# Side-chain requirements of a nanobody against a DUF302 domain-containing protein

The site on this DUF302 domain-containing protein posed a mixed chemical problem. Its helices placed small alanines and flexible methionines beside charged side chains, so a binder had to cover nonpolar surface while accommodating groups that are costly to strip of water. All structures and binding effects described here were computed, not measured.

Target sequence: MTYHFSTAMNGPFEDAVEATKAMLKQHGFGVLTSIDVQTTLKEKLGVDFRPYRILGACNPQMAYKALQAEDKIGTMLPCNVILQDRGDGTIEISAVDPVASMQAIDNPALGEVAQKVREQLKAVIDGIAAMVR

Starting nanobody (VHH): QVQLQESGGGLVQPGGSLRLSCAASGFTFRVIVESWVRQAPGEGREWVSSIFQKSGAAYYADSVKGRFTIARDNVKNTLYLLMDSLKSDDTAVYYCARLAESPDGEAALYWGQGTQVTVSS

Structure prediction before any mutation:
Amino acid sequence: MTYHFSTAMNGPFEDAVEATKAMLKQHGFGVLTSIDVQTTLKEKLGVDFRPYRILGACNPQMAYKALQAEDKIGTMLPCNVILQDRGDGTIEISAVDPVASMQAIDNPALGEVAQKVREQLKAVIDGIAAMVR
Amino acid sequence: QVQLQESGGGLVQPGGSLRLSCAASGFTFRVIVESWVRQAPGEGREWVSSIFQKSGAAYYADSVKGRFTIARDNVKNTLYLLMDSLKSDDTAVYYCARLAESPDGEAALYWGQGTQVTVSS
């Protein structure tokens, strides 16, 4: 059972982040949060880590529908899309599968929203793969 | 309307050279990354090369590294692929692609129609 959709592209890392943000925008997602994991781990723990970025992606129309259907759904939002430099010359990009991540929520009213967001996030990953892989 | 148009394909002998062009119309905004992708008969698509607008960095598939060069002319709004030392395995339809911001402020991925390259003795 897989909880993500993934592909790879060539760098540089920050160009890959920019391309991923643009592909998200094409599919109706704004980026609300960005966490630089490499810098955070260096600051908090003093450890060296690979370039790793967590983007919190939000489709406002879908988020509104989800919040109307399940008032605690905000614990699962926004949808994360991540990038990491694997050290092999590529940048891996992974988007959450919200159908898999929301399985613990026993609420049938979320099914349609989760499925539509999954299709949109898969389309983001497929668009990257078609162009740069 | 936004359009990408490839040209420069044709029949060439092994060891020969070609220059592909991809002219863009209707773009008045920011290009993020441009690519060449090819598809040989009976096969899936294969990524060939990309160039990122902001950094200017260019990347190549291992199969073409050292033989192909991607370049962009910002004045002409045209992407190029210089292909040297062509081999029969390079026979394919070559497509250009562009990820850019559209005139209405949204980002979009655009594809050309393709140009045929045939390497045959």

Residues were numbered sequentially along each chain, not by an antibody scheme. Each round mutated the working design, meaning the best variant so far, and was compared with it.

## CDR3 and CDR2 across the helices and adjoining loops

Round 1 introduced L99W in CDR3, where the leucine lay against target Ala19, Ala22, Met23 and Met131. The calculation strongly disfavored the mutation. No reliable binding pose emerged, possibly because the indole was too large for this nonpolar patch.

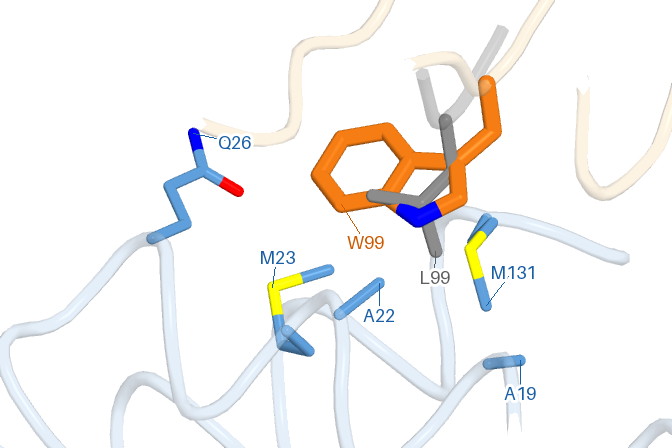
L99W near target Ala19, Ala22, Met23 and Met131, with the old side chain gray, the new one orange and target residues blue. Only one of the repeated predictions is pictured each time, with dashes for its possible hydrogen bonds; the discussion ignores those that don't recur across predictions.

In round 2, S50W replaced a CDR2 serine that only grazed target Met131 and Val132. This variant was far inferior by the score. The complex could not be modelled with confidence, and a plausible reason was lack of room for tryptophan beside the target's C-terminal residues.

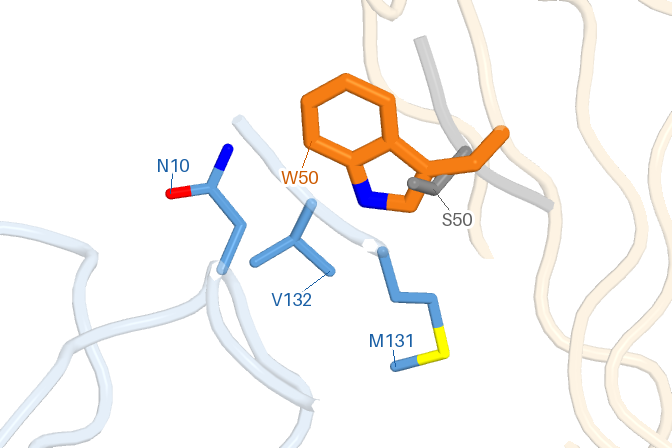
S50W beside target Asn10, Met131 and Val132.

Round 3 combined S50R/S55E/Y59N/R98P. In CDR2, Ser50 lay at the edge of target Met131 and Val132, Ser55 hydrogen-bonded to target Asp15, and Tyr59 covered the target's Asn10–Pro12 loop, bonding to its Gly11 backbone. Arg98 of CDR3 scarcely reached target Met131. The set was expected to hurt binding severely. It yielded no dependable pose, and the loss could not be assigned to any one mutation.

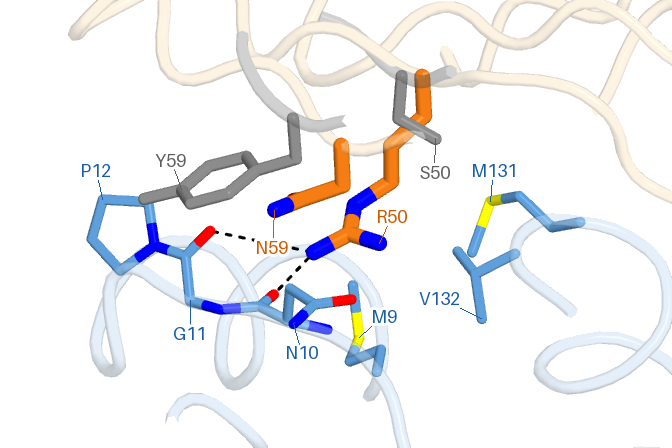
Y59N and S50R with target Met9 to Pro12, Met131 and Val132.

Round 4 tested F52I, at a CDR2 ring that rested on target Met9 and Asp15. The calculation disfavored it. Isoleucine kept the Asp15 contact but lost Met9, and binder Ala57 came away from target Pro12. Although binder Leu109 gained packing on target Gln26, the shorter, branched side chain apparently spanned this surface less well than the ring.

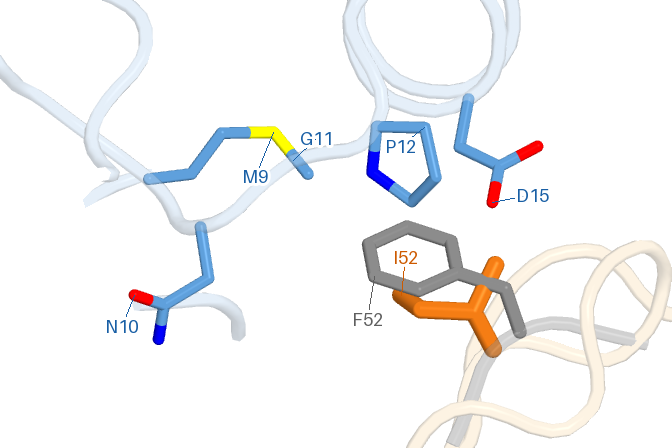
F52I near target Met9, Pro12 and Asp15.

Round 5 altered CDR3 with R98V/E101I/A107M/A108N. Ala107 had nestled against target Ala22 and Lys25, while Arg98, Glu101 and Ala108 brushed target Met131, Lys25 and Gln26, respectively. By the score, the result was far inferior, and the starting sequence remained the working design. Without a trustworthy pose, there were no contacts to explain the result.

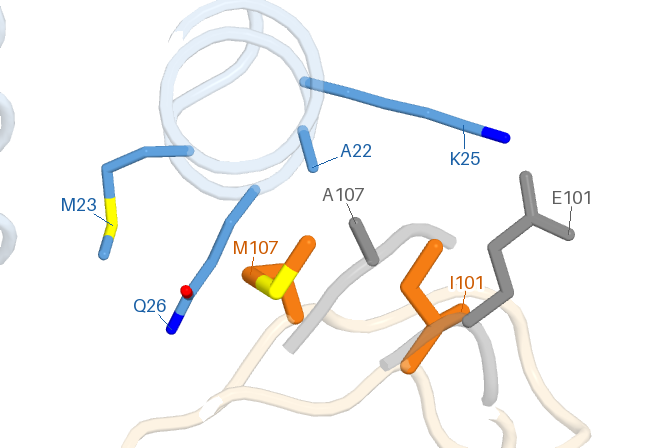
A107M and E101I with target Ala22, Met23, Lys25 and Gln26.

## The acidic patch and the surroundings of target Met131

Round 6 made K54R in CDR2, where the lysine had only marginal contact with target Asp15 and Glu18. The calculation strongly favored this variant, which became the working design. Arg54 lay along target Glu14 and Asp15 and formed a salt bridge with the latter. At target Gly11, binder Phe52 gained a contact and binder Tyr59 lost its hydrogen bond. Since the charge was unchanged, the benefit probably came from a closer fit to the helix.

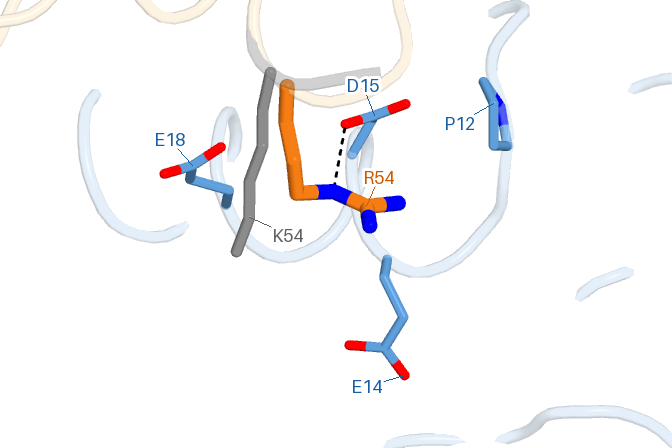
K54R facing target Glu14, Asp15 and Glu18.

In round 7, S50G removed the small side chain bordering target Met131 and Val132. The score was essentially unchanged, and serine was retained. Glycine made no persistent contact, and gains and losses elsewhere, including a shift of framework Trp47 from target Val132 to Met131, seemed to balance. The serine hydroxyl therefore appeared to contribute little.

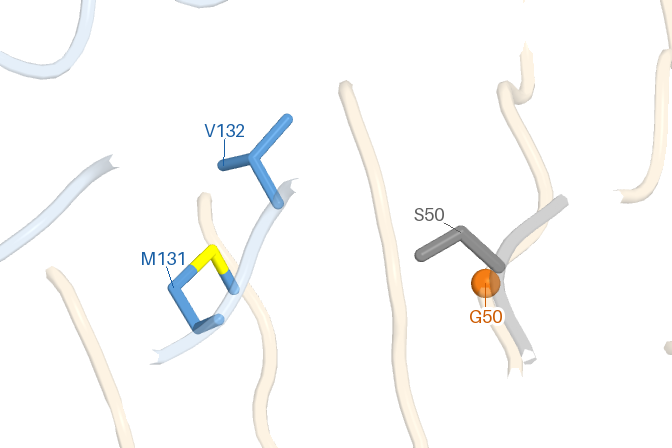
S50G next to target Met131 and Val132.

Round 8 examined R54M, replacing the arginine that touched target Glu14 and paired with Asp15. The calculation had no clear preference, so Arg54 stayed. Methionine lost the salt bridge but still covered both target residues, while binder Ser55, Tyr59 and Leu109 gained hydrogen bonds involving backbone atoms. Packing, which arginine and methionine provided and lysine had not, may have mattered more than charge, although the added bonds could also have compensated.

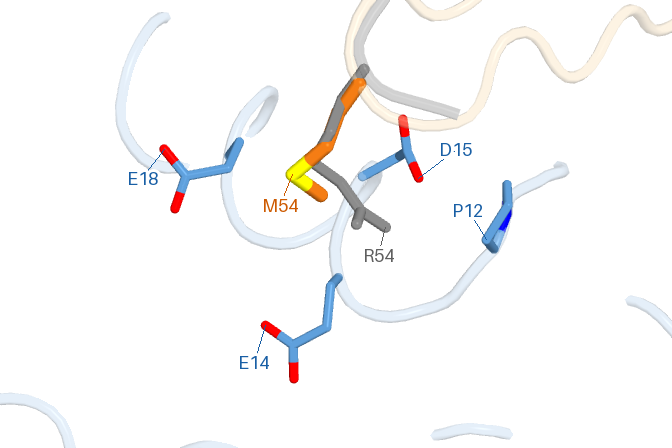
R54M alongside target Glu14, Asp15 and Glu18.

Round 9 placed A97Y at the base of CDR3, where alanine contacted target Met131. The mutation was expected to hurt and was dropped. Tyrosine still reached Met131, but binder Leu109 lost target Met23 and framework Trp111 lost target Ala130, suggesting that the ring displaced its neighbors.

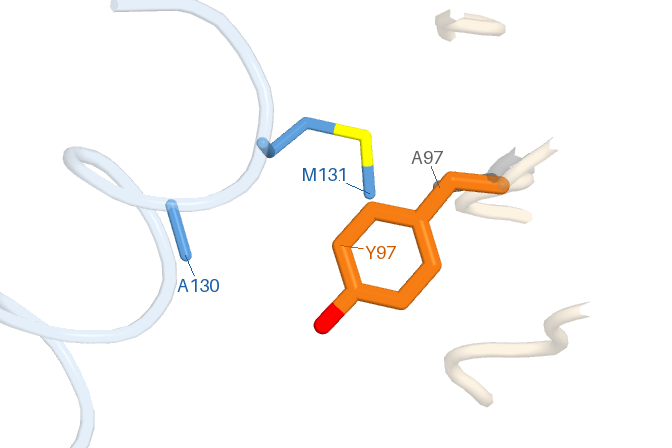
A97Y beside target Ala130 and Met131.

## The target's Asn10 loop and the helix bearing Asp15 and Lys25

In round 10, Y59V replaced the CDR2 tyrosine lying across target Asn10, Gly11 and Pro12. The variant was superior by the score and was carried forward. Valine touched only Asn10, which framework Trp47 now also reached. A smaller residue may have let the framework settle against the loop, though the contacts alone did not clearly explain the gain.

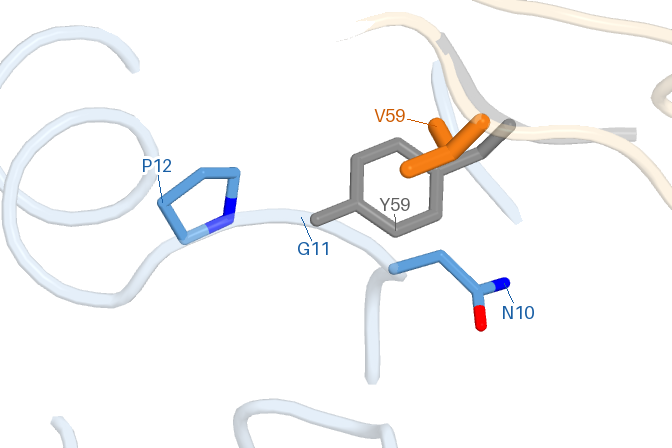
Y59V at the target loop of Asn10, Gly11 and Pro12.

Round 11 tried L99F at the CDR3 leucine seated among target Ala19, Ala22, Met23 and Met131. It was disfavored by the calculation. Phenylalanine lost Ala19, and binder Ser35 and Ala97 no longer packed against target Met131. Target Lys25 exchanged its salt bridge with binder Glu101 for a hydrogen bond to the backbone of binder Gly105. Together with L99W, this suggested that aromatic rings fitted the patch less well than leucine.

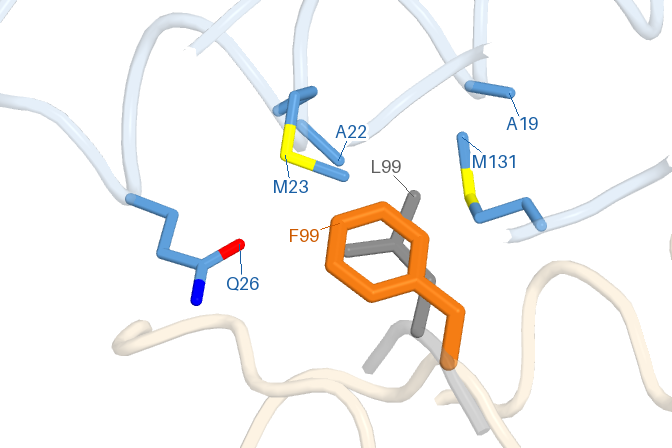
L99F among target Ala19, Ala22, Met23 and Met131.

Round 12, A107G, removed a CDR3 methyl group from a residue that met target Ala22, Lys25 and Gln26. It was expected neither to help nor to hurt, and was not adopted. Glycine kept only a faint contact with Gln26, and target Lys25 bonded to the backbone of binder Ser102 in place of its salt bridge with Glu101. The alanine's packing thus seemed dispensable.

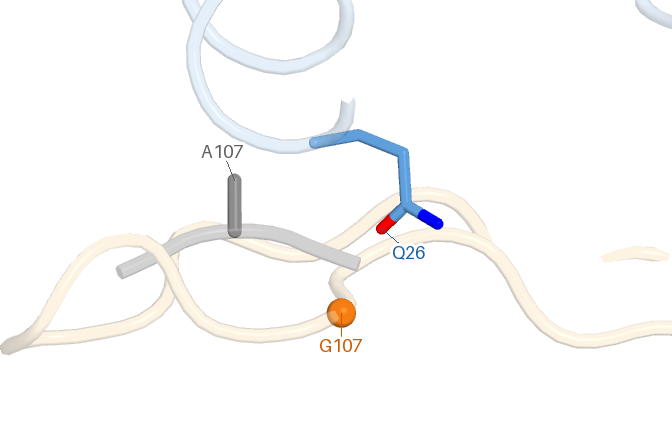
A107G near target Gln26, with the earlier binder superimposed on the new pose.

Round 13 applied S50I to the CDR2 serine that skimmed target Met131 and Val132. By the score, it was inferior to the working design. Isoleucine did pack against Val132, so the contacts offered no direct explanation. With glycine tolerated and tryptophan strongly disfavored, bulk at this position was the likely cost.

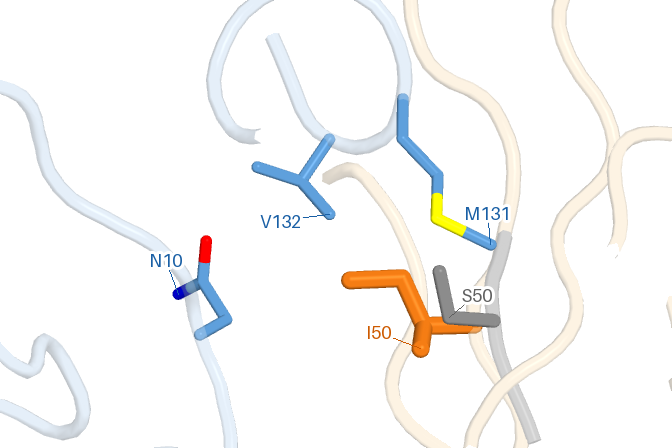
S50I with target Asn10, Met131 and Val132.

Round 14 combined V59N/A100G/D104Y/A107G. Val59 had touched target Asn10, and Ala107 had touched target Ala22, Lys25 and Gln26, whereas Ala100 and Asp104 in CDR3 had no lasting contact. The calculation favored the combination, and it became the working design. Asn59 kept the Asn10 contact and hydrogen-bonded to the target's Gly11 backbone. Both glycines lightly brushed the helix, and Tyr104 found no stable partner. Binder Leu109 gained packing and a backbone hydrogen bond with target Gln26, Phe52 traded target Met9 and Gly11 for Val132, and Trp47 left target Asn10. The new hydrogen bonds may have contributed, but no single mutation could be credited: A107G alone had been neutral, and Asn59 had also appeared in the disfavored set of round 3.

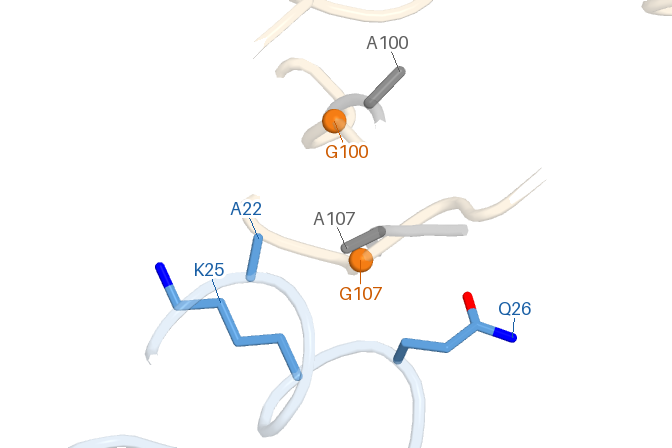
A107G and A100G opposite target Ala22, Lys25 and Gln26.

In round 15, S55E replaced the CDR2 serine hydrogen-bonded to target Asp15. This mutation was expected to hurt and was not kept. Glutamate made no sustained contact, probably because its carboxylate could not donate that bond and was repelled by the aspartate. Rearrangements elsewhere, including a hydrogen bond from binder Ser50 to the target's Met131 backbone, did not make up the difference.

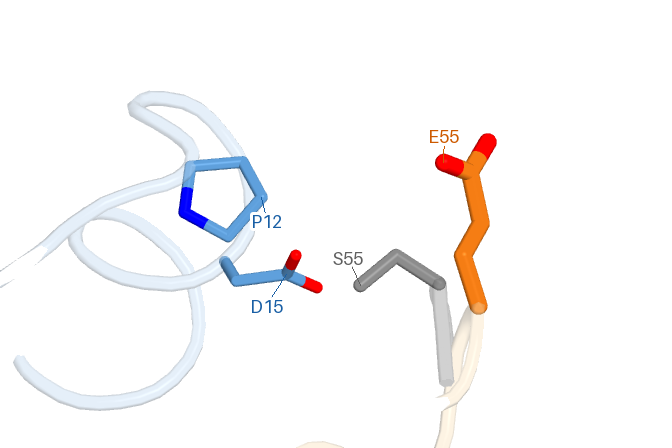
S55E near target Pro12 and Asp15.

## The interface as a whole

The best design was that of round 14, which differed from the start by K54R/Y59N/A100G/D104Y/A107G. It was far superior to the start by the score, and its interface was predicted with confidence.

Final nanobody: QVQLQESGGGLVQPGGSLRLSCAASGFTFRVIVESWVRQAPGEGREWVSSIFQRSGAANYADSVKGRFTIARDNVKNTLYLLMDSLKSDDTAVYYCARLGESPYGEGALYWGQGTQVTVSS

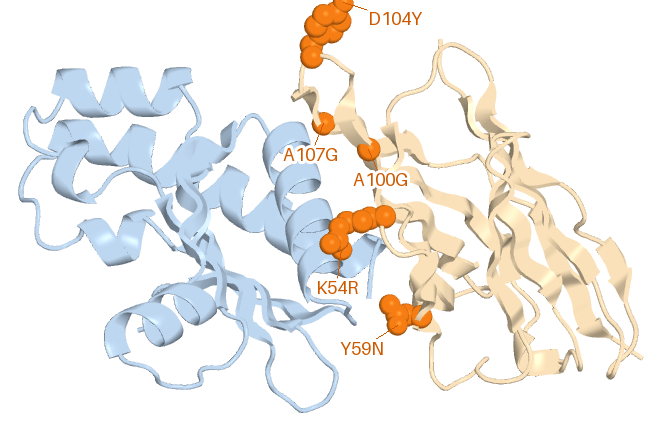
The final complex, with the target pale blue, the binder pale orange and side chains that differ from the start as orange spheres.

The predictions favored a binder that surrounded target Met131 closely, here with Val33, Ser35, Ala97, Leu99, Leu109 and Trp111. Within that group, they preferred aliphatic leucine at position 99 and a small residue at 97. Along the rim, binder Glu101 paired with target Lys25, and the CDR3 backbone bonded to target Gln26.

In CDR2, the predictions favored a small residue at 50, an aromatic ring at 52, and arginine or methionine at 54 to lie along target Glu14 and Asp15. A short hydrogen-bond donor suited position 55. At 59, valine was preferred to tyrosine, and the similarly compact asparagine served in the best combination. The changes to avoid, by these calculations, were aromatic rings at 97 or 99, bulk at 50, isoleucine in place of the ring at 52, and an acidic side chain at 55 facing target Asp15.